# Tuning a minibinder against uroporphyrin-III methyltransferase

The target is a bacterial uroporphyrin-III methyltransferase, or possibly one domain of it.

Target sequence: MSTTIPADNIRLKRAYEKPADTDGVRILVDRLWPRGVSKEAAALDQWMKDIAPSSALRKWFGHDPARWPEFQQRYEVELRDHSEQLAELRAAARKGPITLVYSAHDEQHNDAVVLRRLLLGRKPAA

The binder has 65 residues, with two helices joined by a loop.

Starting binder: NLIAGLTKAEFNEMKELNEILFEYDEQPYEPADEPTAEDKEEDRKADRLYELYKRLLAAYNAGLQ

Predicted starting complex, target first:
Amino acid sequence: MSTTIPADNIRLKRAYEKPADTDGVRILVDRLWPRGVSKEAAALDQWMKDIAPSSALRKWFGHDPARWPEFQQRYEVELRDHSEQLAELRAAARKGPITLVYSAHDEQHNDAVVLRRLLLGRKPAA
Amino acid sequence: NLIAGLTKAEFNEMKELNEILFEYDEQPYEPADEPTAEDKEEDRKADRLYELYKRLLAAYNAGLQ
């Protein structure tokens, strides 16, 4: 029997923001460590670096707003290769809140937003 | 002016910063307890890139209404 994950159980927070008890399980989803952030300040439970977009996809996107719709589609395709990690994240989110930690400056157009949406089973608006 | 809100020089600056920061991010990096001077300098470049990006994004969104 499949179980729906509450949307509020998957949260997003920049690595540069202060951790809070309400963050639950804190998981870094960037391929590279957020430079300038100590291990103590990050307070991570896990670093799932392989789930991040490929370097080629990041370079192609290059902070280009026109490429955001296609970036989302291409990253979702890459995520098909990470089914075990997706299952792990979903299992954790069913048990309680998790926070996907990321370093991007744009809080609305980043890979963690796409990952959260895919974990919740939602599709982008048409 | 090729992009609303940015001079040609600013647009070229944004593209250069994007390349510099991509190459910096791709360097091998071991997690550390303290940021280095290089980490702090690259953070300042990232802040500048983001300021230019926000103006570009605003112009893009206005044109896509």

The site spans the target's Leu32–Lys39 segment, its Ser55–Pro69 stretch and a loop around His105. All structures and outcomes here are computed, and none has been checked by experiment. Each variant mutates the baseline, meaning the best binder so far.

## P35A/Y60V

Binder Pro35, in the loop, rests on target Gly36, while Tyr60 in helix 2 covers target Pro65 and Ala66. Is P35A/Y60V an improvement on the starting design?

Prediction: No, a step backward. The variant cannot be placed reliably on the target. Lost packing or a looser loop could be responsible.

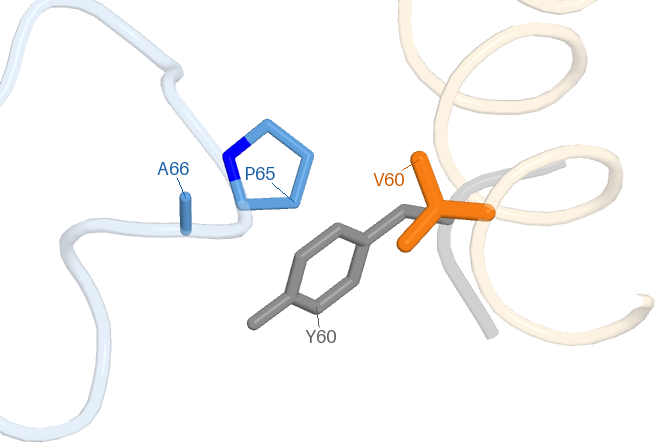
Y60V overlaid on the earlier pose, with the old side chain gray, the new one orange and target Pro65 and Ala66 blue. The close-ups each come from a single predicted structure, whose polar contacts are dashed; some don't hold up in repeat predictions, and the text doesn't count them.

## D43N

Binder Asp43, in helix 2, grazes target Arg35. Would D43N be an upgrade?

Prediction: Yes, an upgrade, and D43N joins the baseline. Asn43 remains marginal, while binder Leu49 now meets target His63. These contacts do not clearly explain the gain.

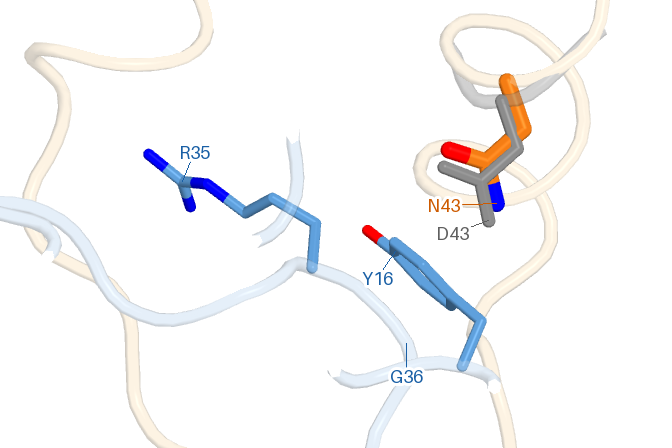
D43N with target Tyr16, Arg35 and Gly36.

## E26N

Binder Glu26, in helix 1, forms salt bridges with target Arg31 and Arg58 and a hydrogen bond with Ser55. Is the binder worse after E26N?

Prediction: Yes, it is expected to bind worse. Asn26 makes only a hydrogen bond to target Arg58. A short, neutral amide probably cannot replace the charge pairing.

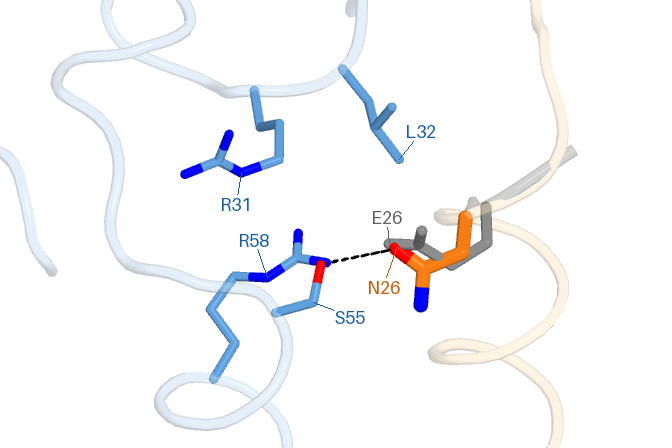
E26N with target Arg31, Leu32, Ser55 and Arg58.

## M14K/E42Y

Binder Met14, in helix 1, leans on target His63, while Glu42 in helix 2 has no lasting partner. Does M14K/E42Y improve on the baseline?

Prediction: Yes, greatly, and both mutations are kept. Lys14 still contacts target His63 and hydrogen-bonds to its backbone and that of Gly62. Binder Tyr42 lies against target Arg35, which also gains a salt bridge from binder Asp39. Together these gains seem to outweigh binder Tyr24 losing its packing on Arg35 and binder Glu26 releasing target Ser55 and Arg58.

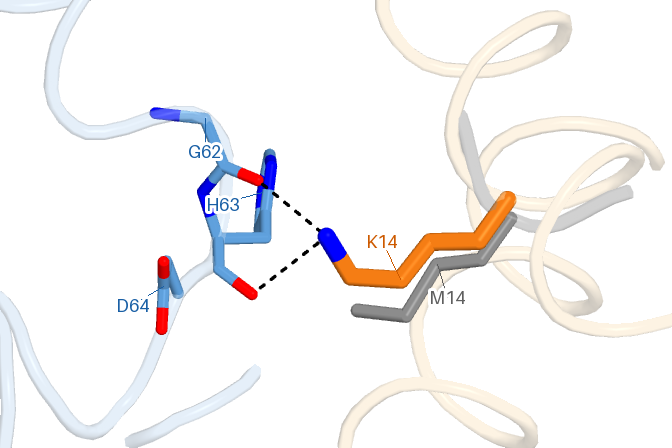
M14K with target Gly62, His63 and Asp64.

## P31A/A46M

Binder Pro31, in the loop, touches target Trp33 and Lys39, while Ala46 in helix 2 hardly reaches target His105. Suppose P31A/A46M goes in. Is that an upgrade?

Prediction: No, more of a wash, so the baseline stands. Ala31 retains only target Trp33, Met46 reaches target His105, and binder Tyr24 gains a backbone hydrogen bond to target Arg35. Gains and losses may cancel.

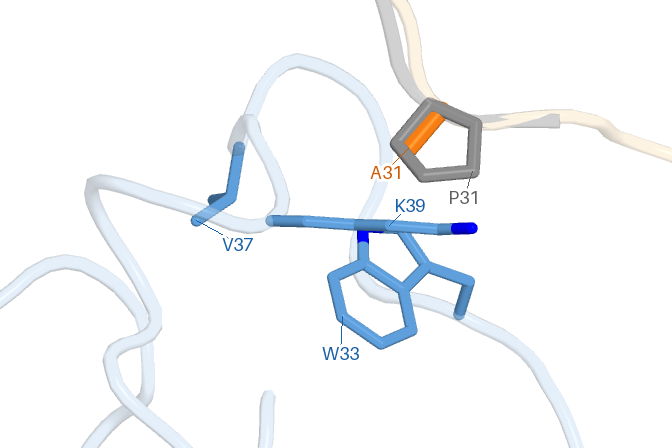
P31A with target Trp33, Val37 and Lys39.

## K14R/Y29F

Binder Lys14 engages target Gly62 and His63. In the binder's loop, Tyr29 lies against target Trp33 and Arg35 and hydrogen-bonds to the Gly36 backbone. Does K14R/Y29F make a worse binder?

Prediction: Yes, modelled binding is worse. Arg14 keeps the backbone bonds but loses the packing on His63, and Phe29 keeps its packing but lacks a hydroxyl for Gly36. Either loss could matter.

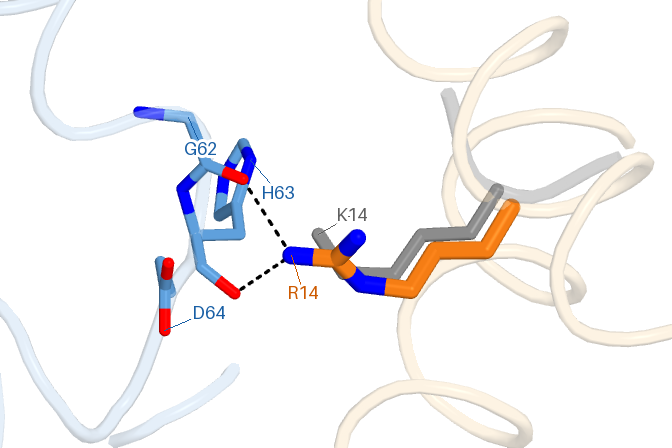
K14R with target Gly62, His63 and Asp64.

## D33P

Binder Asp33, in the loop, brushes target Ser38. Is D33P an improvement?

Prediction: No, roughly equal. Pro33 is just as peripheral, and stiffening the backbone here seems to offer little.

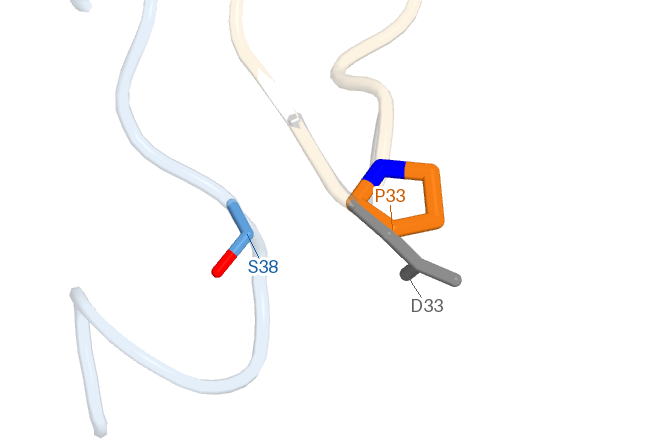
D33P with target Ser38.

## D33N

Suppose the same binder Asp33, at the fringe of target Ser38, becomes asparagine. Would that be an upgrade?

Prediction: No, another wash. Contact stays faint, suggesting that the negative charge here is dispensable.

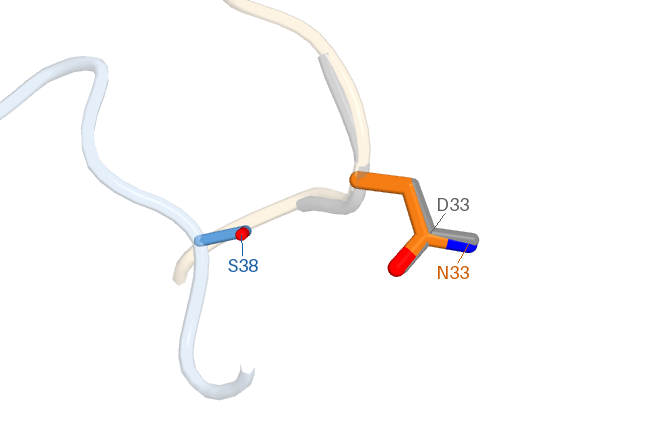
D33N with target Ser38.

## N43M/D47E

In helix 2 of the current baseline, Asn43 hydrogen-bonds to the target's Arg35 backbone, and Asp47 to target His105. Is the binder worse after N43M/D47E?

Prediction: No, it is expected to bind about the same, and neither mutation is kept. Both bonds disappear, so they may add little over hydrogen bonds to water.

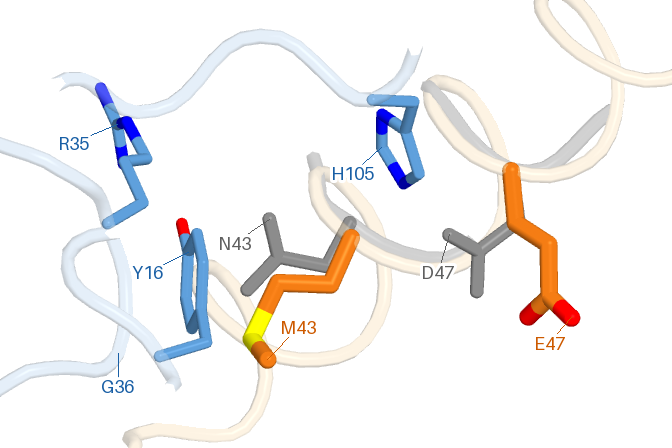
N43M/D47E with target Tyr16, Arg35, Gly36 and His105.

## F22Q/Y29E

Binder Phe22, in helix 1, covers target Ser55, Arg58 and Lys59, while binder Tyr29 engages target Trp33, Arg35 and Gly36. Does F22Q/Y29E improve on the baseline?

Prediction: No, a step backward. Gln22 contacts only target Lys59, bonding to its backbone. Glu29 forms a salt bridge with target Arg35 but leaves Trp33 and Gly36, and binder Lys14 and Asn18 lose their bonds to target Gly62. The new polar contacts apparently cannot make up for the lost aromatic surface.

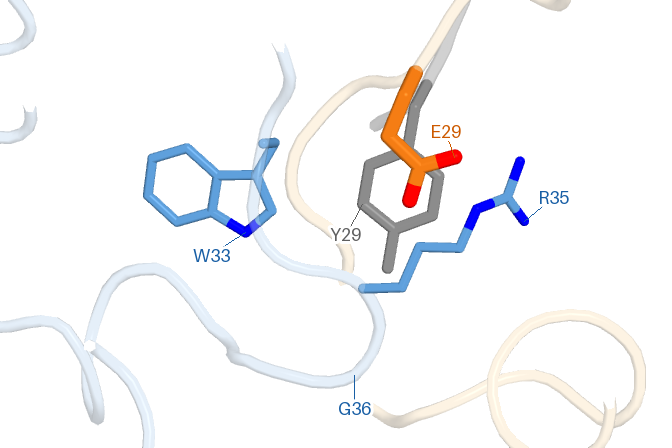
Y29E with target Trp33, Arg35 and Gly36.

## D25R/Y53F

Binder Asp25, in helix 1, touches target Leu32 and forms a salt bridge with Arg58. Binder Tyr53, in helix 2, sits against target His63, Pro65 and Asp106, hydrogen-bonding to the last. Would D25R/Y53F be an upgrade?

Prediction: No, a large downgrade. Arg25 puts positive charge beside target Arg58, which also loses contact with binder Phe22. Phe53 keeps its packing without the hydrogen bond. Repulsion and the missing hydroxyl may both contribute.

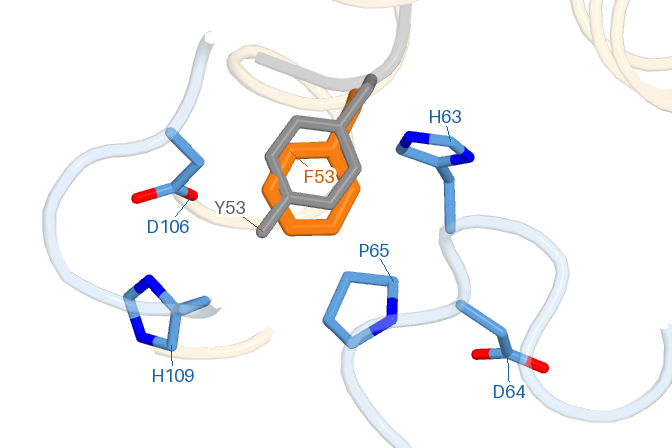
Y53F with target His63, Pro65, Asp106 and their neighbors.

## Y24F/L49Y

Binder Tyr24, in helix 1, skims target Arg35, while Leu49 in helix 2 rests on target His63. Does Y24F/L49Y make a worse binder?

Prediction: Yes, computed binding is worse. The Phe24 backbone bonds to target Arg35, and Tyr49 bonds to the target's Gly62 backbone. However, binder Lys14 loses its hold on His63, and binder Asn18 its bond to Gly62. The larger Tyr49 may be crowding them out.

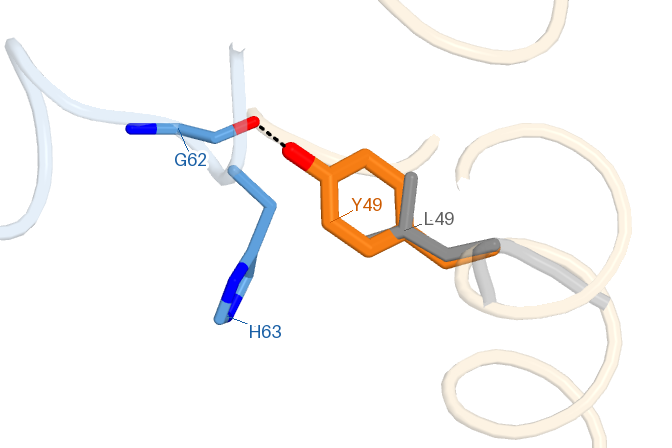
L49Y with target Gly62 and His63.

## E38R/A46S

In helix 2, binder Glu38 and Ala46 scarcely reach target Arg35 and His105, respectively. Is E38R/A46S an improvement?

Prediction: No, roughly equal. Arg38 finds no stable partner and Ser46 stays marginal. Target Arg35 switches its salt bridge from binder Asp39 to Asp25, perhaps an even trade.

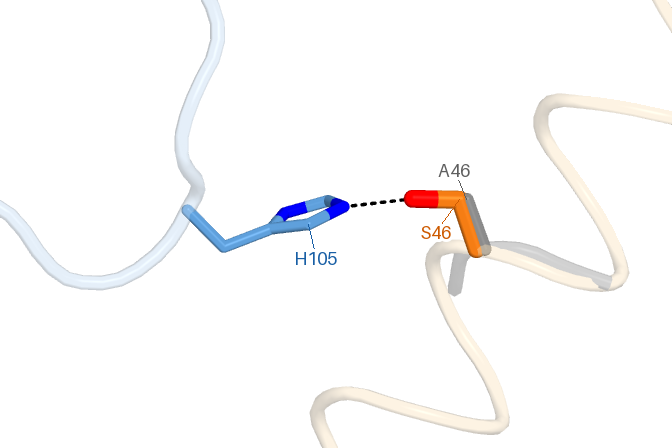
A46S with target His105.

## A32H

Binder Ala32, in the loop, only grazes target Ser38. Suppose histidine replaces it. Is that an upgrade?

Prediction: No, more of a wash. His32 skirts target Val37 and Ser38, probably too distant to contribute.

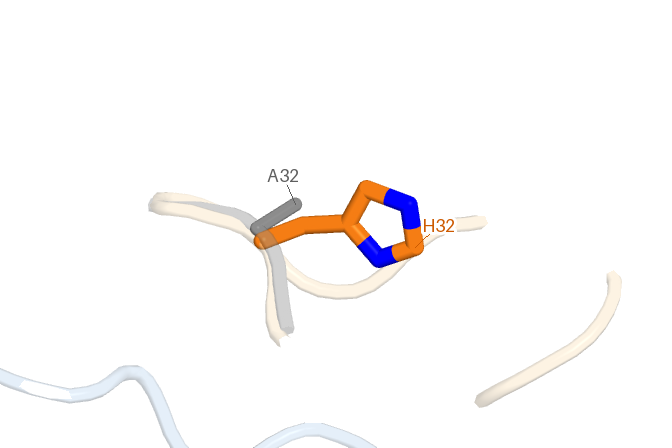
A32H, with no target residue near enough to draw.

## Y29D/D33L

In the binder's loop, Tyr29 engages target Trp33, Arg35 and Gly36, while binder Asp33 brushes target Ser38. Is the binder worse after Y29D/D33L?

Prediction: Yes, it is expected to bind far worse. Asp29 makes only glancing contacts, and Leu33 remains peripheral. Since binder position 33 tolerates proline and asparagine, losing the tyrosine is the likelier cause.

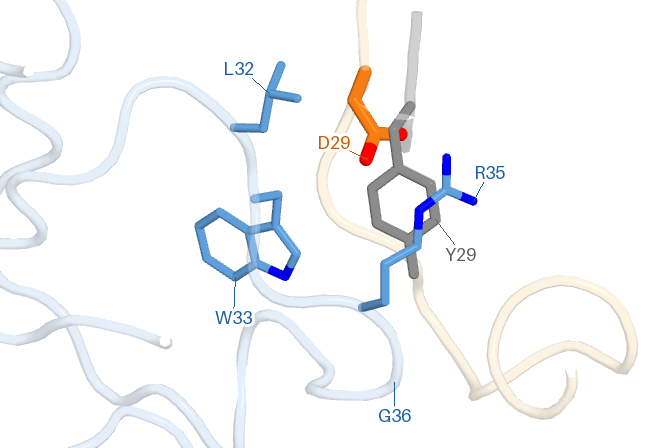
Y29D with target Leu32, Trp33, Arg35 and Gly36.

## F22W/L56Q

Binder Phe22 covers target Ser55, Arg58 and Lys59, while Leu56 in helix 2 touches target Pro65. Does F22W/L56Q improve on the baseline?

Prediction: Yes, an improvement, and both mutations are kept. Each new residue retains the same partners. Binder Tyr24 gains a backbone bond to target Arg35, while binder Lys14 and Asn18 lose some contact with target Gly62. The broader tryptophan ring may cover the long arginine and lysine side chains better, but its effect cannot be separated from that of Gln56.

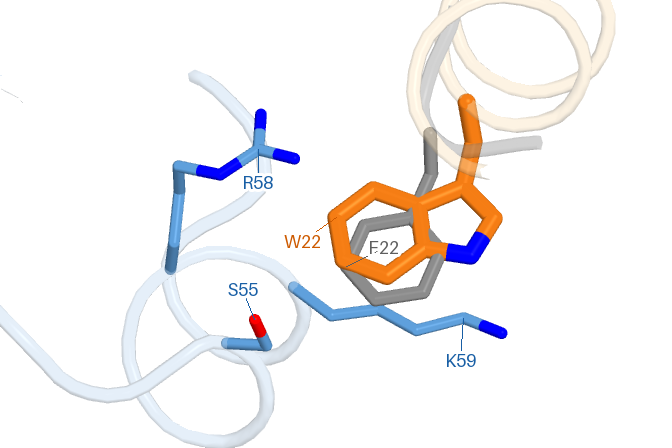
F22W with target Ser55, Arg58 and Lys59.

## M14K/F22W/E42Y/D43N/L56Q

The best design carries these five mutations and is predicted to bind far better than the start.

Final binder: NLIAGLTKAEFNEKKELNEILWEYDEQPYEPADEPTAEDKEYNRKADRLYELYKRQLAAYNAGLQ

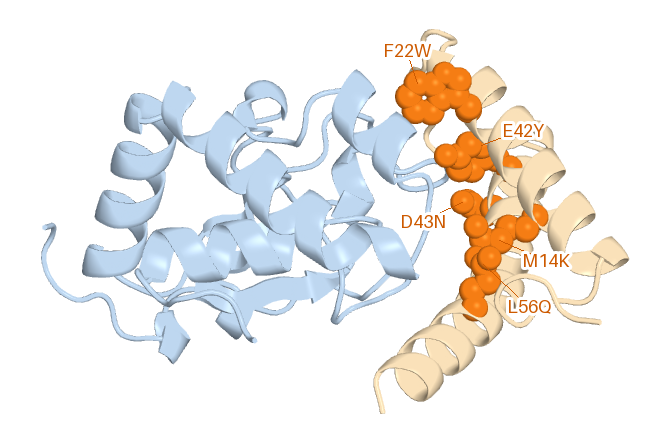
The final complex, with the target pale blue, the binder pale orange and the mutated side chains as orange spheres.

## What this target wants

The predictions favor aromatic packing surrounded by polar contacts. The binder places Trp22 over target Arg58 and Lys59, Tyr29 and Tyr42 against target Arg35, Tyr50 on target His105, and Tyr53 and Tyr60 on target Pro65. The hydroxyls of Tyr29 and Tyr53 appear worth keeping, though that evidence comes from paired mutations.

They also favor acidic binder residues near the target's arginines: Asp25 for Arg58, and Glu38 and Asp39 for Arg35. Binder Glu26 beats asparagine early on, although it lacks final contacts. Around target Gly62 and His63, the preferred binder set is Lys14, Asn18 and Leu49. At binder position 43, asparagine beats aspartate, while positions 32 and 33 look tolerant.

The predictions argue against replacing the binder's contacting rings with small or charged side chains, putting positive charge beside target Arg58, or crowding target Gly62 and His63.